An arginine projects from a β-strand of the target, a bacterial thioesterase, and forms a basic patch with a nearby lysine. Elsewhere on the site lie acidic side chains and a loop carrying two consecutive prolines. The binder is an antibody Fv. All structures and outcomes here are model predictions, and none has been checked by experiment.

Target: MPLVWGWCYNVYMTFEVINNPEFLRHSGFTQSEFKQLDALYLRAAAAKVLNYRSVECDFDEGVVSYTYHIAETQPPYLRFVISKTGPRTIMYELFQAKKGRIAKSGVFSRVVQRLQEEIEQLL

Starting antibody: VH: EVQLVQSGAEVKKPGESLKISCKGSGYRFTSYFIGWVRQMPGKGLEWMGIIDPWASDARYSPSFQGQVTISADKSITTAYLQWSSLKASDTAMYYCARARFWSRLTYWGQGTLVTVSS VL: DIVMTQTPLSSPVTLGQPASISCRSSQSLENEDGVSDLSWLQQRPGQPPRLLIYDSSNRRSGVPDRFSGSGAGTDFTLKISRVEAEDVGVYYCMQDFNNTYTFGGGTKVEIK

Residues are numbered sequentially along each chain; those marked heavy or light belong to the antibody. At the start, light Asp37 pairs with the basic patch, target Arg101 and Lys104, while heavy Arg28 and Ser31 engage target Glu56. Each round is compared with the reference, the best design so far.

## Round 1: heavy 31 and 52, light 60

Heavy Ser31→Asp, heavy Asp52→Tyr and light Arg60→Lys are together predicted to weaken binding greatly. Heavy Ser31 hydrogen-bonds to target Glu56 and, through its backbone, to target Arg79; the other two original residues have no stable contact. The mutant cannot be placed reliably, so its contacts are unknown.

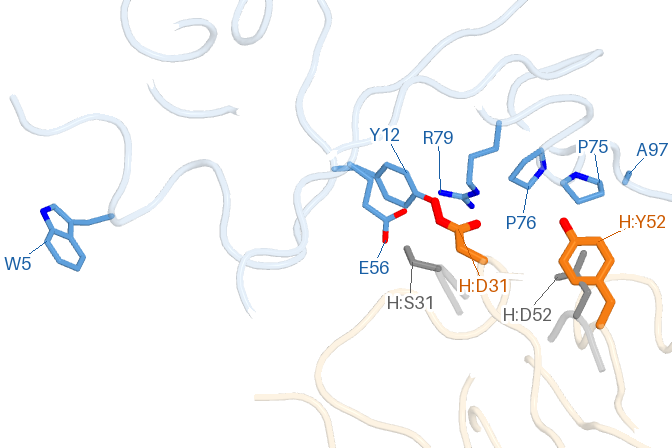
Heavy Ser31→Asp and Asp52→Tyr near target Glu56, Pro75 and Arg79, with old side chains gray, new ones orange and target residues blue. Each close-up shows one of several predicted models, with close polar atoms joined by dashes; some don't hold up in repeat predictions, and the text doesn't count them.

## Round 2: heavy 31, light 60

With only heavy Ser31→Asp and light Arg60→Lys, predicted binding is weaker. The binding geometry is again uncertain, but replacing a hydroxyl with a carboxylate beside target Glu56 plausibly turns a hydrogen bond into repulsion.

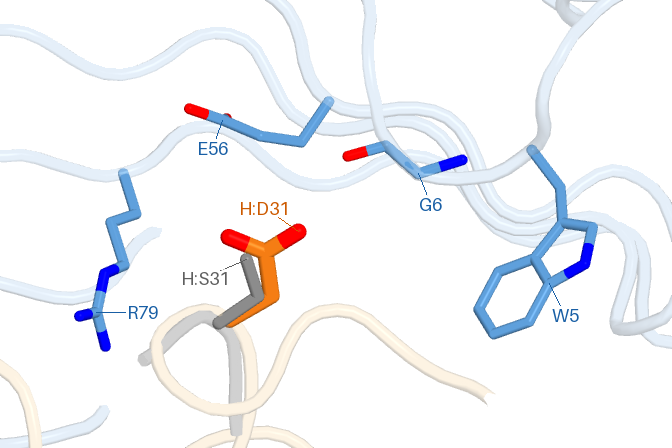
Heavy Ser31→Asp with target Glu56 and Arg79.

## Round 3: heavy 31 and 52

The design carrying heavy Ser31→Asp and Asp52→Tyr is predicted to bind much worse. It yields no dependable complex, but shows that the large loss in round 1 does not require the light-chain mutation.

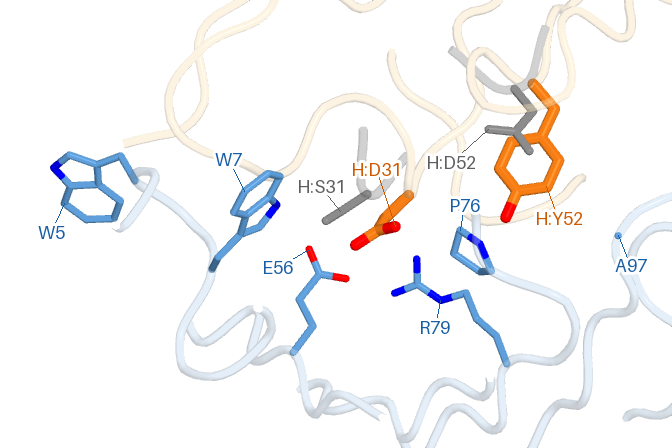
Heavy Ser31→Asp and Asp52→Tyr with target Glu56, Pro76 and Arg79.

## Round 4: heavy 31 and 33

Pairing heavy Ser31→Asp with heavy Phe33→Trp is predicted to weaken binding sharply. Heavy Phe33 has no persistent target contact, and without a reliable mutant structure, the added bulk cannot be judged apart from the added charge.

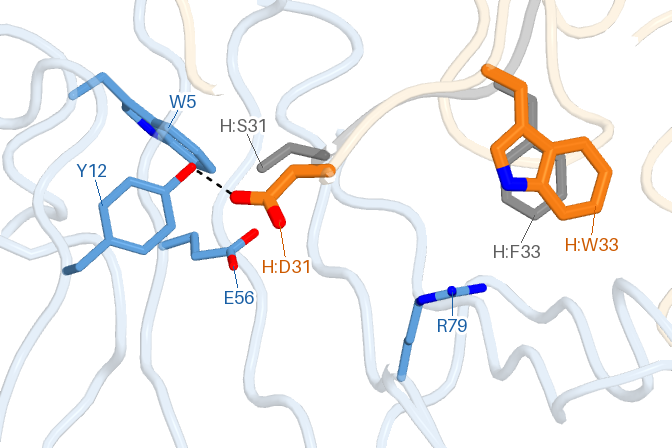
Heavy Ser31→Asp and Phe33→Trp with target Tyr12, Glu56 and Arg79.

## Round 5: heavy 52, light 100

After heavy Asp52→Tyr and light Thr100→Ser, predicted binding is far weaker. Neither original residue holds the target steadily, and the mutant's placement is unresolved, so contacts offer no explanation.

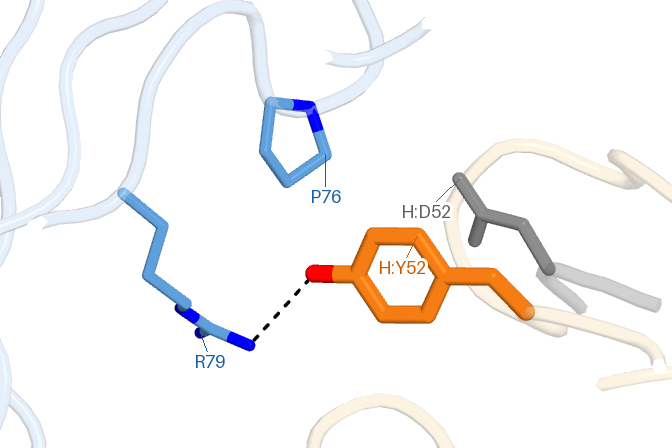
Heavy Asp52→Tyr with target Pro76 and Arg79.

## Round 6: heavy 31, 52 and 102

Heavy Ser31→Asp, Asp52→Tyr and Trp102→Phe give a design predicted to bind far worse. Heavy Trp102 originally lies against target Gly100; where its replacement sits is uncertain. The first two mutations already produce a large loss in round 3, so the third cannot be singled out.

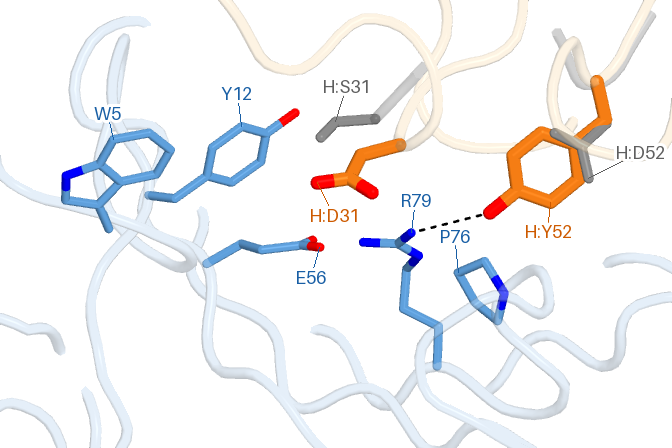
Heavy Ser31→Asp and Asp52→Tyr with target Tyr12, Glu56 and Arg79.

## Round 7: heavy 102 and 105

Heavy Trp102→Phe and Leu105→Ile, both in CDR-H3, are predicted to strengthen binding. The smaller ring still covers target Gly100, whose lack of a side chain lets an aromatic face approach the backbone. Heavy 105 has no stable contact before or after. Heavy Phe101 loses its packing against target Val81, as does heavy Tyr107 against target Glu61, so these contacts do not explain the gain. Both mutations enter the reference.

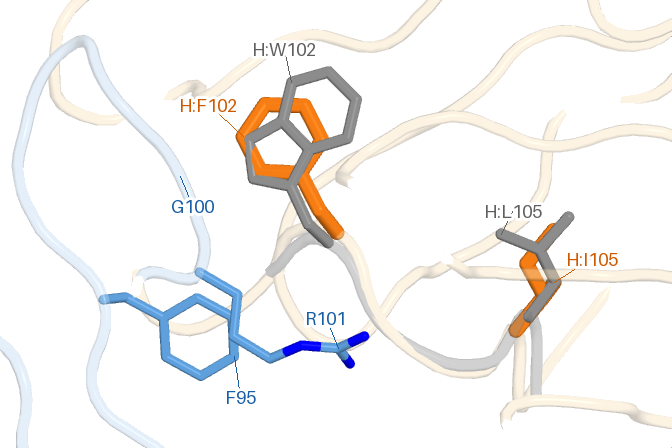
Heavy Trp102→Phe and Leu105→Ile with target Phe95, Gly100 and Arg101.

## Round 8: heavy 31, light 60

On the new reference, heavy Ser31→Asp and light Arg60→Lys are predicted to weaken binding. Heavy Asp31 places a negative charge beside target Glu56, where serine offers a hydrogen bond. Light Arg60 forms a salt bridge with target Glu61 in this reference, and lysine fails to keep it. Either change could account for the decline.

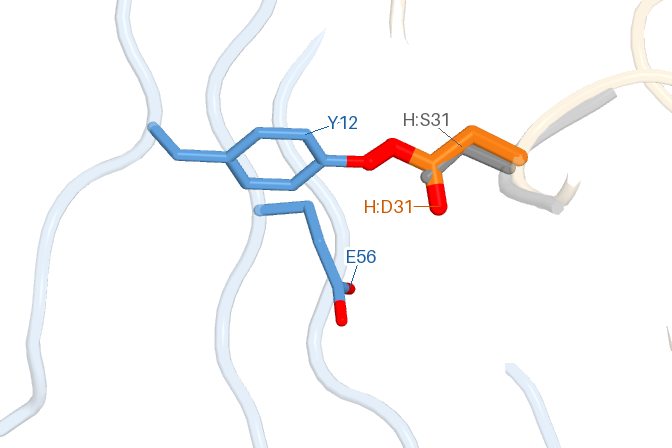
Heavy Ser31→Asp with target Tyr12 and Glu56.

## Round 9: heavy 59 and 103

With heavy Arg59→Phe and Ser103→Arg, predicted binding is much weaker. Heavy 59 trades a hydrogen bond to the backbone of target Lys98 for packing along target Lys98 to Gly100. Heavy 103, previously a glancing contact, gains a salt bridge to target Glu93. Both look reasonable locally, but the antibody shifts, and light Asp33 loses target Ser105 while heavy Tyr107 loses its bond to target Glu61. The displacement may cost more than the new contacts repay.

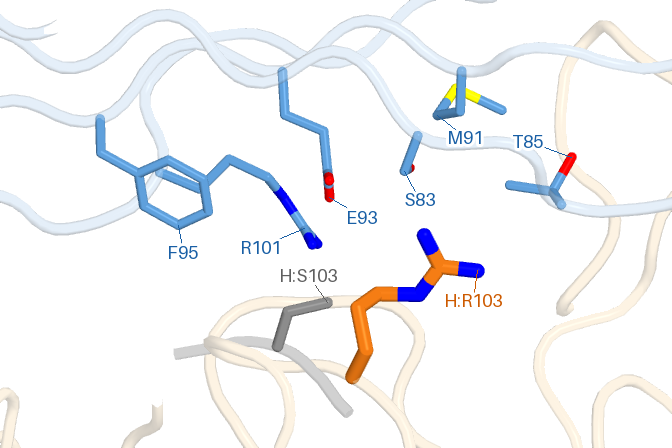
Heavy Ser103→Arg with target Glu93, Phe95 and Arg101.

## Round 10: heavy 28, light 33

Heavy Arg28→Gly and light Asp33→Ser are predicted to weaken binding severely. Each removes a salt-bridging charge: heavy Arg28 pairs with target Glu56, and light Asp33 with target Arg110, besides hydrogen-bonding to target Ser105 and Gly106. No trustworthy complex emerges, perhaps because both chains lose an anchor at once.

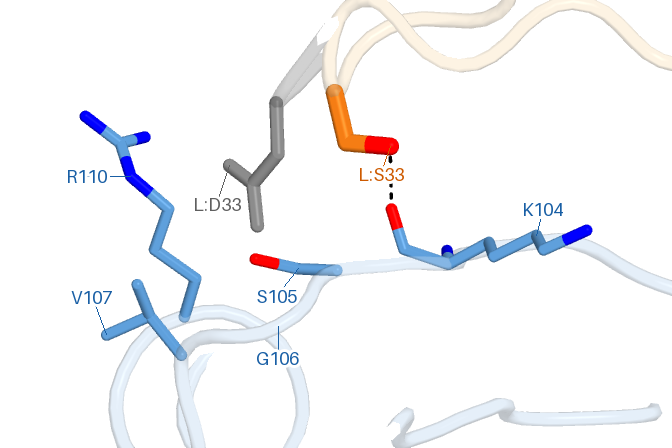
Light Asp33→Ser with target Ser105, Gly106 and Arg110.

## Round 11: heavy 31 and 52, light 97

Combining heavy Ser31→Asp, heavy Asp52→Tyr and light Phe97→Gly gives a design predicted to bind better. The antibody settles into a different position. Heavy 31 leaves target Glu56, resting against target Pro76 and bonding through its backbone to target Arg79. Heavy 52, formerly without a partner, meets target Pro75, and proline rings suit aromatic side chains. Heavy Arg28 moves to the backbone of target Glu72 and Gln74, while heavy Tyr32 switches from target Asp58 to Glu56.

The same heavy pair fares badly in round 6, whose design differs only at heavy 105 and light 97. Light 97 merely grazes target Arg101 before and after, but removing its ring may permit the shift. All three mutations are carried forward.

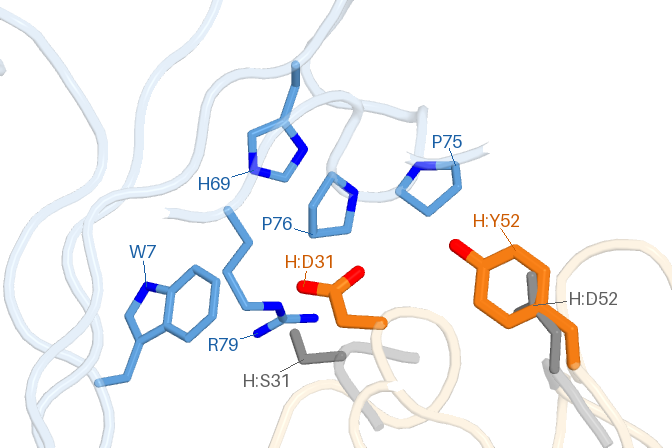
Heavy Ser31→Asp and Asp52→Tyr with target Pro75, Pro76 and Arg79, the old antibody superimposed on the new pose.

## Round 12: heavy 33, light 97

Following heavy Phe33→Trp and light Gly97→Ser, predicted binding is stronger. Heavy 33 still has no lasting target contact, and light 97 gives up its faint one with target Arg101. The benefit may be indirect, perhaps through loop shape. Both mutations join the reference.

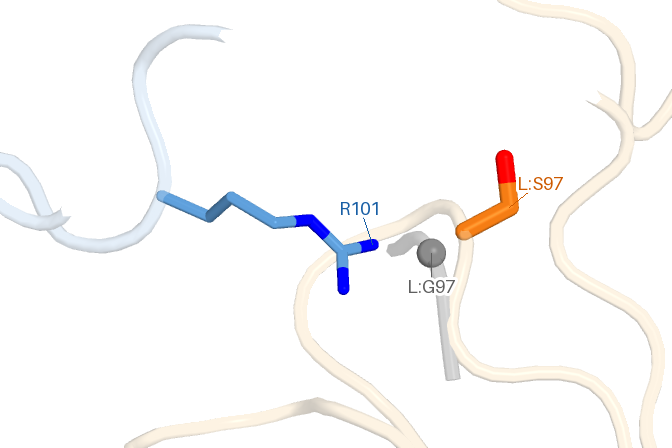
Light Gly97→Ser with target Arg101.

## Round 13: heavy 31, light 97 and 98

Heavy Asp31→Ser, light Ser97→Phe and light Asn98→Asp are predicted to weaken binding greatly. Heavy 31 abandons target Tyr12 and Pro76 for Glu56, and the antibody shifts, returning heavy Arg28 and Tyr32 to their original partners. Light Phe97 only brushes target Arg101, and light 98 stays unengaged. This fits the idea that heavy Tyr52 needs the arrangement of round 11: every variant combining it with light Phe97 has fared badly.

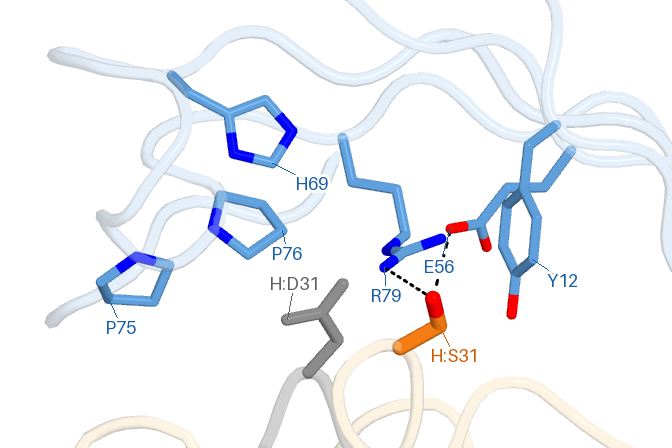
Heavy Asp31→Ser with target Tyr12, Glu56, Pro76 and Arg79.

## Round 14: light 54 and 59

Light Tyr54→Pro and Arg59→Gln leave predicted binding about the same. At light 54, in the framework, proline rests against target Thr85 as tyrosine does, while light 59 remains at the fringe of that threonine. This contact apparently needs no aromatic ring. Neither mutation is kept.

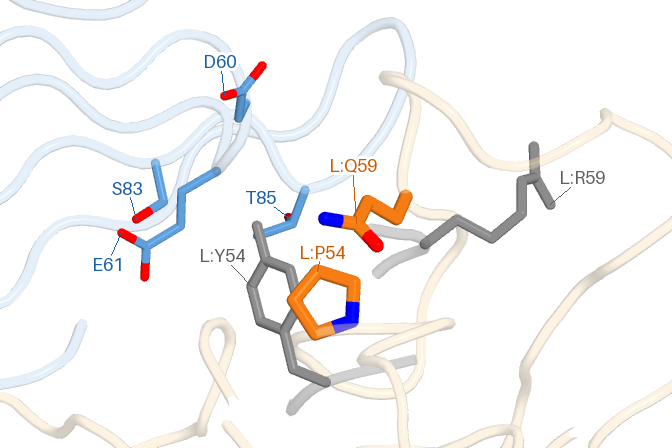
Light Tyr54→Pro and Arg59→Gln with target Glu61 and Thr85.

## Round 15: heavy 28 and 107, light 55

With heavy Arg28→Asn, heavy Tyr107→Lys and light Asp55→Phe, the antibody is predicted to bind much worse. The shorter heavy Asn28 loses target Tyr12, Glu72 and Gln74. Heavy 107 gives up hydrogen bonds to target Asp58 and Asp60, and its lysine scarcely reaches target Glu61. Light Phe55 lies against target Met91, Glu93 and Lys104 but forfeits the salt bridge to that lysine. The added packing seems unable to offset these polar losses.

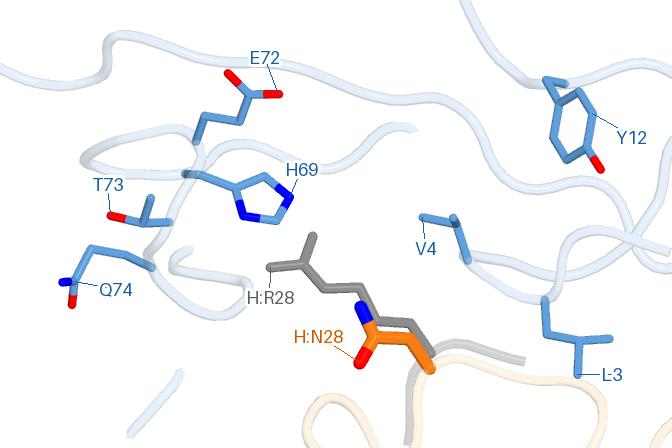
Heavy Arg28→Asn with target Tyr12, Glu72 and Gln74.

## Round 16: light 37 and 96

Light Asp37→Leu and Asp96→Tyr make predicted binding far weaker. In the reference, both aspartates form salt bridges with target Arg101, and light Asp37 also pairs with target Lys104. The mutant cannot be positioned with confidence, but its neutral side chains probably leave the basic patch short of countercharge.

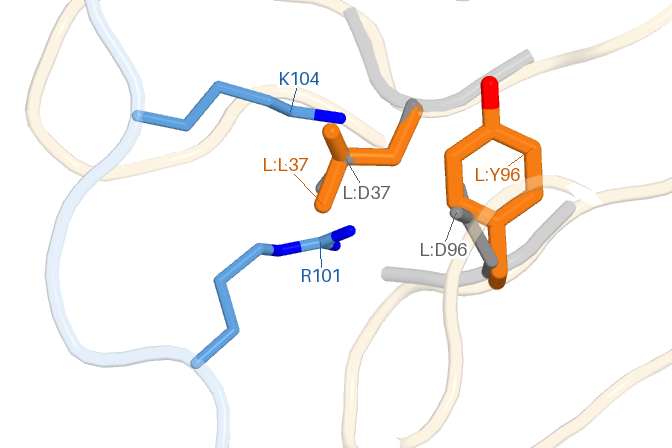
Light Asp37→Leu and Asp96→Tyr with target Arg101 and Lys104, the mutant superimposed on the reference pose.

## The final design

The best design overall comes from round 12 and is predicted to bind far better than the start. It carries heavy Ser31→Asp, Phe33→Trp, Asp52→Tyr, Trp102→Phe and Leu105→Ile, with light Phe97→Ser.

Final antibody: VH: EVQLVQSGAEVKKPGESLKISCKGSGYRFTDYWIGWVRQMPGKGLEWMGIIYPWASDARYSPSFQGQVTISADKSITTAYLQWSSLKASDTAMYYCARARFFSRITYWGQGTLVTVSS VL: DIVMTQTPLSSPVTLGQPASISCRSSQSLENEDGVSDLSWLQQRPGQPPRLLIYDSSNRRSGVPDRFSGSGAGTDFTLKISRVEAEDVGVYYCMQDSNNTYTFGGGTKVEIK

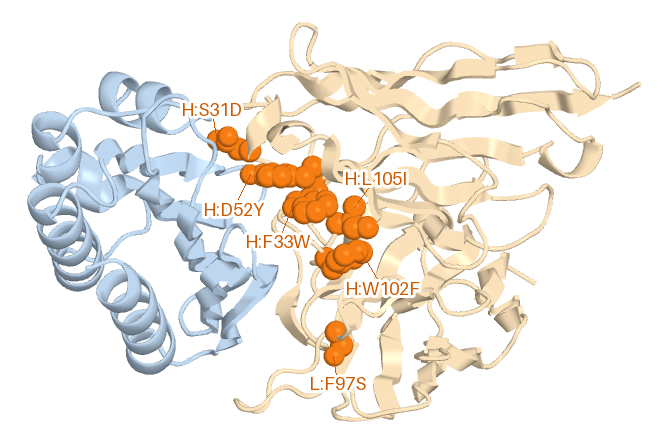
The whole final complex, with the target pale blue, the antibody pale orange and side chains that differ from the start as orange spheres.

The predictions favor an acidic light chain facing the target's basic residues: light Asp37, Asp55 and Asp96 around target Arg101 and Lys104, and light Asp33 at target Arg110. The target's acids call for positive charges and hydrogen-bond donors, with heavy Arg100 and Arg104 at target Glu61, heavy Arg104 also at target Glu93, heavy Tyr107 at target Asp58 and Asp60, and heavy Tyr32 at target Glu56.

Aromatic rings suit the remaining surfaces: heavy Tyr52 and Trp54 against target Pro75, and heavy Phe101 against target Phe95 and Gly100. The long heavy Arg28 reaches the backbone just before the target's prolines. Heavy Asp31 and Tyr52 are favored only as a set with a small residue at light 97, in the presence of the two CDR-H3 mutations.

The models argue against crowding target Glu56 with a carboxylate, exchanging salt-bridging aspartates for hydrophobic bulk, and gaining a local contact at the price of established ones elsewhere.